User: The target is a DUF3107 domain-containing protein from Actinomycetota.

Target sequence: MAEERVRIELGFAGGQIVGSFVDERSADELESALNSTGAGKPVVVLETEDGPLHVVVAHVAYYKRIVRAGRVGFGSG

Starting nanobody sequence: EVQLVESGGGLVQPGGSLTLSCAASGSTFTPVMMAWYRQAPGKKRELVAEITRRGRPWYMDSVKGRFTISRDNAKNSVYLQMNSLRAEDTAVYYCAATVRLPSNRMVDHWGQGTLVTVSS

Predicted complex (target, then binder):
Amino acid sequence: MAEERVRIELGFAGGQIVGSFVDERSADELESALNSTGAGKPVVVLETEDGPLHVVVAHVAYYKRIVRAGRVGFGSG
Amino acid sequence: EVQLVESGGGLVQPGGSLTLSCAASGSTFTPVMMAWYRQAPGKKRELVAEITRRGRPWYMDSVKGRFTISRDNAKNSVYLQMNSLRAEDTAVYYCAATVRLPSNRMVDHWGQGTLVTVSS
């Protein structure tokens, strides 16, 4: 249990959104693949809190890391 | 509406122990992650420990070996056993729970905080 998990959000073509906690290595690999110009991996495996998630890079519309340092507040619903 | 209620904070001497508890009420889903954050006056809030619903913990380096996080999914509750407390552990401790909705989006819920003071 060595590393803090990274919180991410993926948006896909077609409008689906998936939130997850993943290990940092797989988040870095996905970011590298998304930033590649025609030479990146077609599928990246994210190690999530519920097991591996295979992501088809060409179908990702957006990706972001969610800041995990909390904000003081109530009922963010 | 999901509500988180922390308890267990207080005044304790250096080297002492406290157990923090937090129950999430109103949730129909087991949170995918439960966590403790802390914020000392004038400092940024920091993640102290977290635990997945499968029971996998993580700890910040300065509390490893001294703090233990655990959770009870049947009660949607999370606990933080704090041992060998130091003055630098003084902070307001916040419970957080992250719930995955049927849409696969995740929503965070926060408690109002419980104060831990470590002082001679």
């Amino acid at each position: 249990m060595a590393e803090e998990r990274v919180r991410i959000e993926l948006g896909f073509a077609g409008g689906q959104i998936v939130g997850s906690f993943v290990d940092e290595r797989s988040a870095d690999e996905l970011e590298s693949a998304l930033n590649s110009t025609g030479a990146g991996k077609p599928v990246v495996v994210l190690e999530t809190e519920d097991g591996p998630l295979h992501v088809v890079v060409a179908h990702v519309a957006y990706y972001k890391r969610i800041v995990r340092a909390g904000r003081v507040g109530f009922g963010s619903g | 509406e999901v509500q988180l209620v922390e308890s267990g904070g207080g005044l304790v001497q250096p080297g002492g122990s406290l157990t923090l508890s937090c129950a999430a009420s109103g949730s129909t889903f087991t949170p995918v992650m439960m966590a403790w954050y802390r914020q000392a006056p004038g400092k940024k809030r920091e993640l102290v420990a977290e635990i997945t619903r499968r029971g996998r913990p993580w700890y910040m380096d300065s509390v490893k070996g001294r703090f233990t996080i655990s959770r009870d999914n049947a009660k949607n509750s999370v606990y933080l056993q704090m041992n060998s407390l130091r003055a630098e552990d003084t902070a307001v401790y916040y419970c957080a729970a992250t719930v995955r909705l049927p849409s696969n989006r995740m929503v965070d819920h926060w408690g109002q905080g419980t104060l831990v003071t470590v002082s001679s």

Advisor: All structures and outcomes here are computational predictions, not measurements.

User: Numbering each chain sequentially, what happens with the binder substitutions T to S at position 52 and M to Q at position 106?

Advisor: The design ranks far worse than the start. Originally, binder T52 in CDR2 rests against target E49, and M106 in CDR3 lies across target R7, G19, S20 and F21. The variant cannot be placed reliably, and neither substitution can be blamed alone.

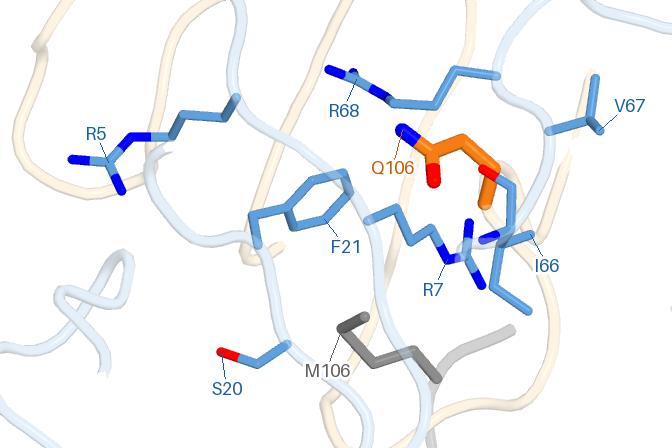
M to Q at position 106 is overlaid on the earlier pose, with the old side chain gray, the new one orange, and target residues including R7, S20 and F21 blue. Here and below, any dashes link polar atoms that lie close in one sampled model; a bond that most other predictions lack is treated as absent in the text.

User: What about M to L at position 106?

Advisor: This comes out ahead in the prediction and becomes the best design so far. L106 covers the same target residues, though a backbone hydrogen bond to R7 is lost. Leucine is hydrophobic like methionine but less flexible, which may suit this strand surface.

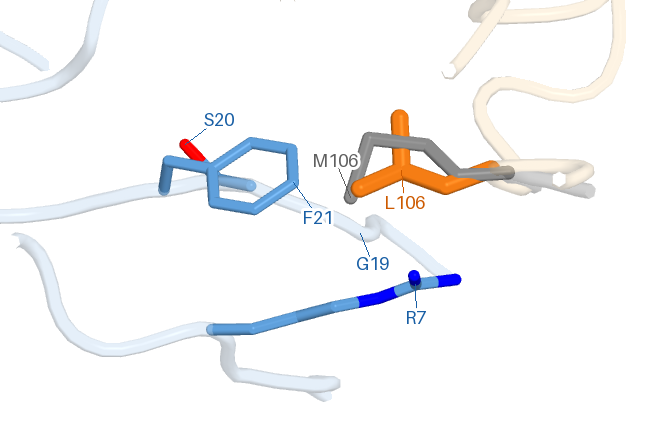
M to L at position 106 is shown with target R7, G19, S20 and F21.

User: Keeping L106, what about R to N at position 54 with T to Q at position 98?

Advisor: The pair is predicted to destabilize the complex greatly. Binder R54 hydrogen-bonds to the backbone of target D50, and T98 packs against target F21. Either contact could suffer, but the variant's placement is too uncertain to tell.

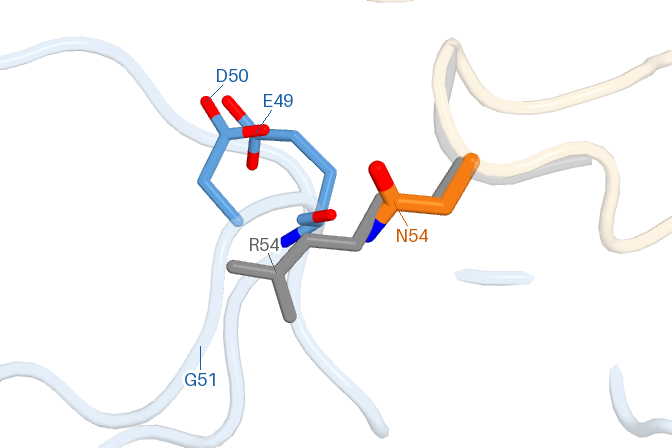
R to N at position 54 is overlaid on the earlier pose near target E49, D50 and G51.

User: And T to N at position 98 with L to K at position 106?

Advisor: This falls far behind the best design so far, with no dependable binding arrangement. Both original residues touch target F21. Lysine would also bring positive charge beside target R7, a plausible penalty that this pair does not isolate.

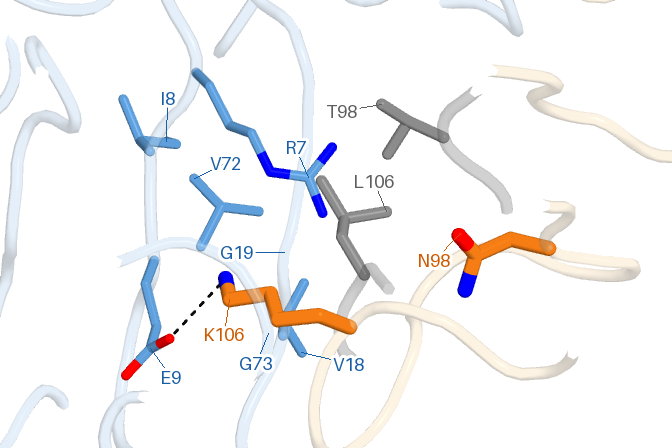
T to N at position 98 and L to K at position 106 appear with target R7, E9 and G19.

User: How about E to P at position 50 with R to F at position 56?

Advisor: It ranks much worse and has no reliable placement. Replacing binder R56 removes a like charge near target R5, but replacing E50 removes a salt bridge to target R68. Proline might also distort CDR2.

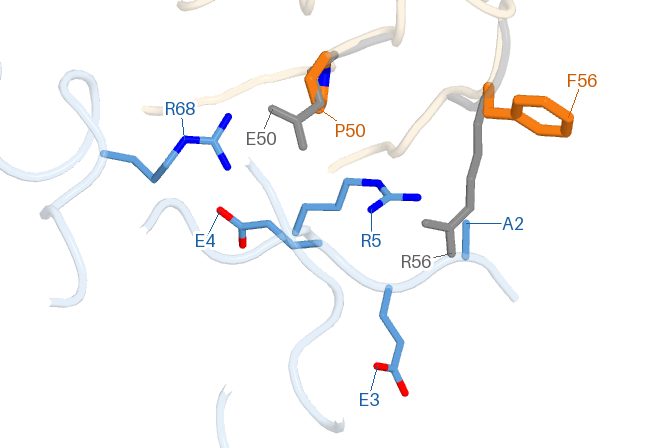
E to P at position 50 and R to F at position 56 are overlaid on the earlier pose near target E4, R5 and R68.

User: What follows from M to F at position 33 with L to E at position 101?

Advisor: The prediction puts it far behind, without settling how it docks. Binder M33 in CDR1 leans on target F21, where a rigid ring may fit poorly. L101 has no consistent target contact, so contacts cannot explain its part.

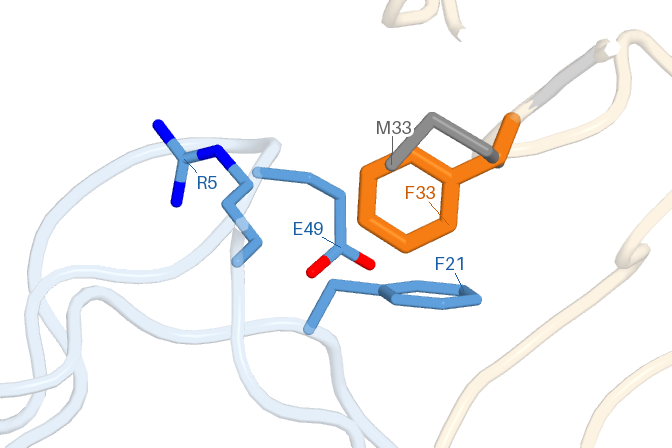
M to F at position 33 is overlaid on the earlier pose near target R5, F21 and E49.

User: And R to H at position 100?

Advisor: Strong destabilization is predicted, and the new contacts are uncertain. Binder R100 forms salt bridges with target E49 and D50 and hydrogen-bonds to the backbone of G19. Histidine, shorter and mostly neutral, probably cannot span these partners.

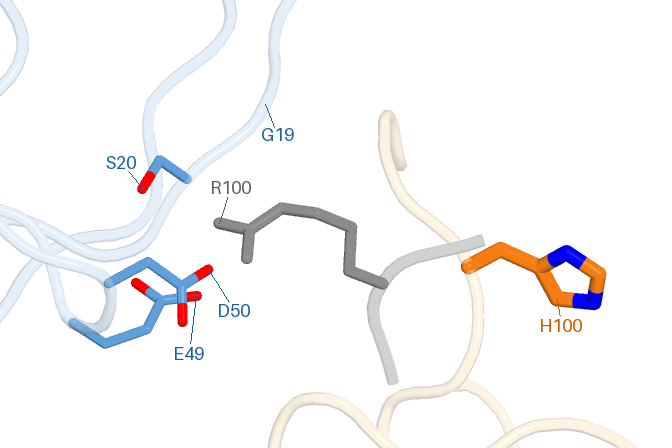
R to H at position 100 is shown with target G19, S20, E49 and D50.

User: What does L to Q at position 106 do?

Advisor: It ranks far worse, with no trustworthy placement. A polar amide seems a poor replacement for leucine against target R7 and G19 to F21. Glutamine could therefore account for the first design's result even without S52.

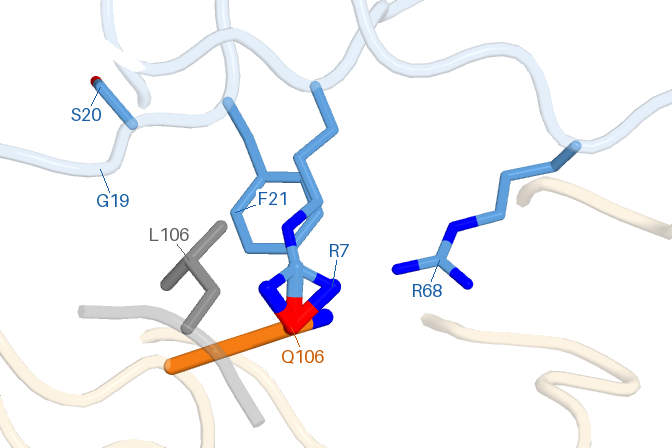
L to Q at position 106 appears with target R7, G19, S20 and F21.

User: And L to T at position 106?

Advisor: This also comes out far behind in the prediction, its docking unresolved. Threonine is smaller and more polar than leucine, so it probably covers the same patch poorly.

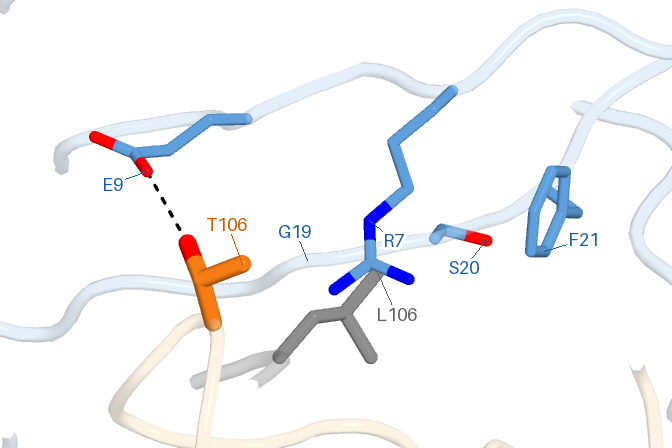
L to T at position 106 is shown with target R7, G19, S20 and F21.

User: How does D to W at position 108 fare?

Advisor: It is predicted to destabilize the complex severely. Binder D108 forms a salt bridge with target R7, which bulky, neutral tryptophan cannot keep. That loss is a likely cause, though no reliable structure confirms it.

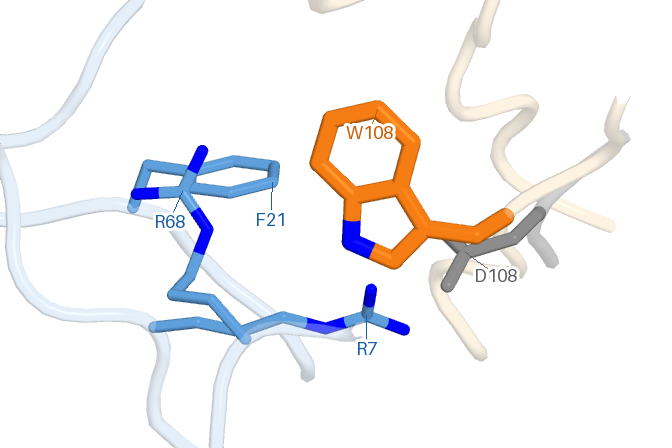
D to W at position 108 is overlaid on the earlier pose near target R7, F21 and R68.

User: What about W to Y at position 58 with T to L at position 98?

Advisor: The design ranks much worse, and its position on the target is unclear. Binder W58 lies against target E3 and E4, where tyrosine offers less surface. Leucine might crowd target F21 where T98 fits, but the effects cannot be separated.

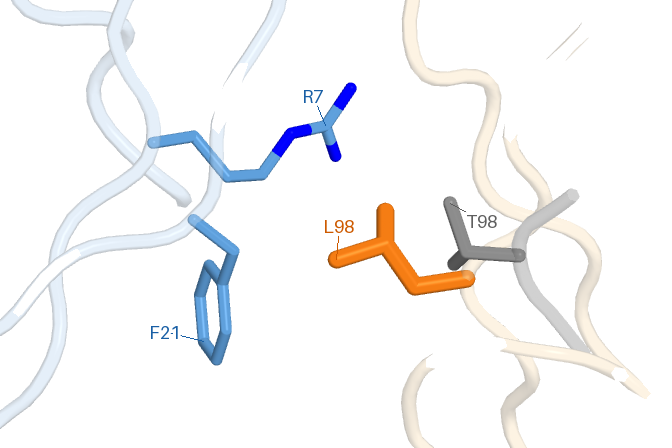
T to L at position 98 appears with target R7 and F21.

User: And R to N at position 56 with T to R at position 98?

Advisor: This lands far behind in the prediction, without a credible placement. A positive charge leaves the vicinity of target R5, while a long, charged side chain replaces threonine against target F21. Position 98 may need something compact, though each substitution there comes paired with another.

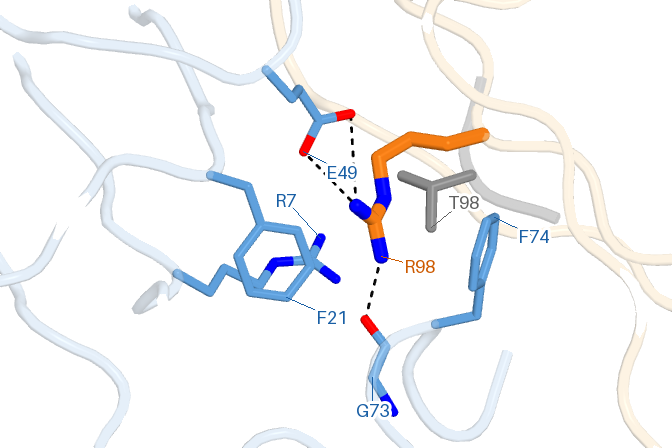
T to R at position 98 is shown with target R7, F21 and E49.

User: What about V to T at position 32 with P to N at position 57?

Advisor: Together they are predicted to stabilize the complex, giving a new best design so far. Binder V32 touches target F21 and E49, whereas the similarly sized T32 stays against E49 and hydrogen-bonds to E49 and D50. Position 57 only grazes target A2 either way, so the added hydroxyl is a plausible but unproven explanation.

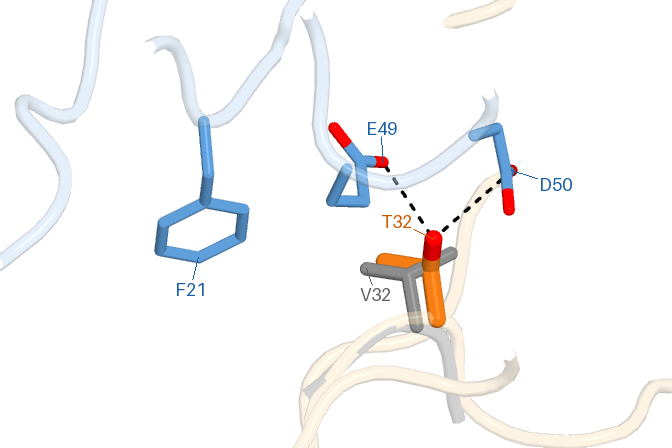
V to T at position 32 appears with target F21, E49 and D50.

User: Carrying both forward, what about T to N at position 52 with W to N at position 58?

Advisor: That ranks far worse. Binder N52 only brushes target E49, where T52 packs. N58 hydrogen-bonds to the backbone of target E3 but gives up tryptophan's packing against E3 and E4. Binder T32 also loses its bond to target D50, and the new bond apparently cannot offset these losses.

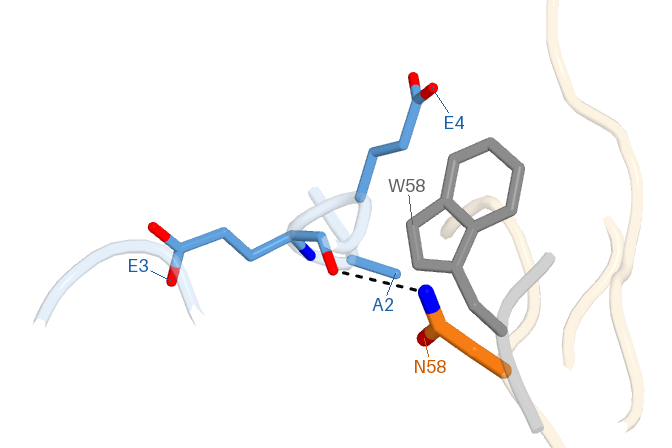
W to N at position 58 is shown with target A2, E3 and E4.

User: And N to P at position 57 with N to G at position 104?

Advisor: This ranks better and becomes the best design so far. The restored P57 makes no lasting target contact. G104 loses asparagine's packing against target V18 but keeps the backbone hydrogen bond with G19. Binder R105 gains a salt bridge to target E9, and L106 a backbone hydrogen bond to target R7. Meanwhile, binder T32 loses its bond to target D50, and Y37 its contact with target A69. Glycine may let CDR3 settle along the strands, though its effect is not isolated.

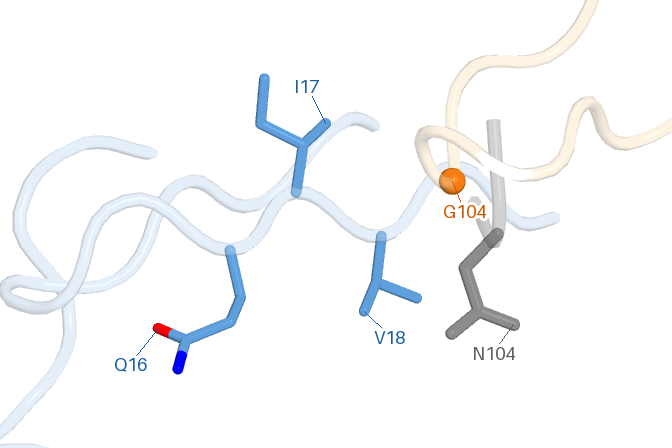
N to G at position 104 appears with target Q16, I17 and V18.

User: From there, what does R to S at position 100 do?

Advisor: It comes out behind in the prediction. Serine, probably too short to reach, loses arginine's links to target G19, E49 and D50. Binder R105 also ends up near the like-charged target K64.

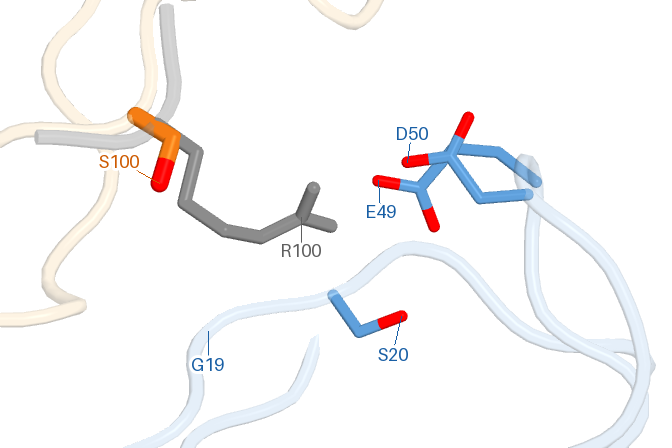
R to S at position 100 is shown with target G19, S20, E49 and D50.

User: Which design is best overall?

Advisor: The one with V to T at position 32, N to G at position 104 and M to L at position 106, which ranks far better than the start.

Its sequence is: EVQLVESGGGLVQPGGSLTLSCAASGSTFTPTMMAWYRQAPGKKRELVAEITRRGRPWYMDSVKGRFTISRDNAKNSVYLQMNSLRAEDTAVYYCAATVRLPSGRLVDHWGQGTLVTVSS

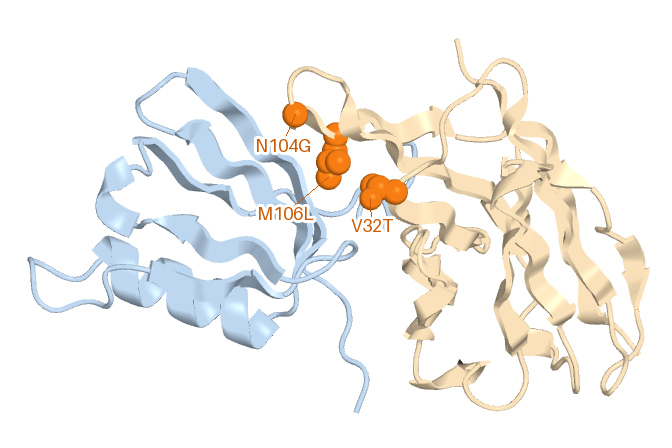
The whole final complex has the target pale blue, the binder pale orange and side chains differing from the start as orange spheres.

User: What does this target want from a binder?

Advisor: The predictions favor a CDR3 lying against the target's strands, with hydrophobic leucine at 106 over target R7 and G19 to F21, and the backbone of G104 bonded to target G19. They also favor complementary charges: binder R100 and R53 at the target's acidic E49 and D50 loop, D108 at target R7, E50 at target R68, and R105 at target E9.

With less certainty, since the evidence comes from paired substitutions, they favor a small hydrogen-bonding residue at 32, threonine at 52, a broad aromatic ring at 58, and M33 and compact T98 against target F21. They argue against polar side chains at 106, shorter replacements for R100, and trading the charge at 108 for bulk.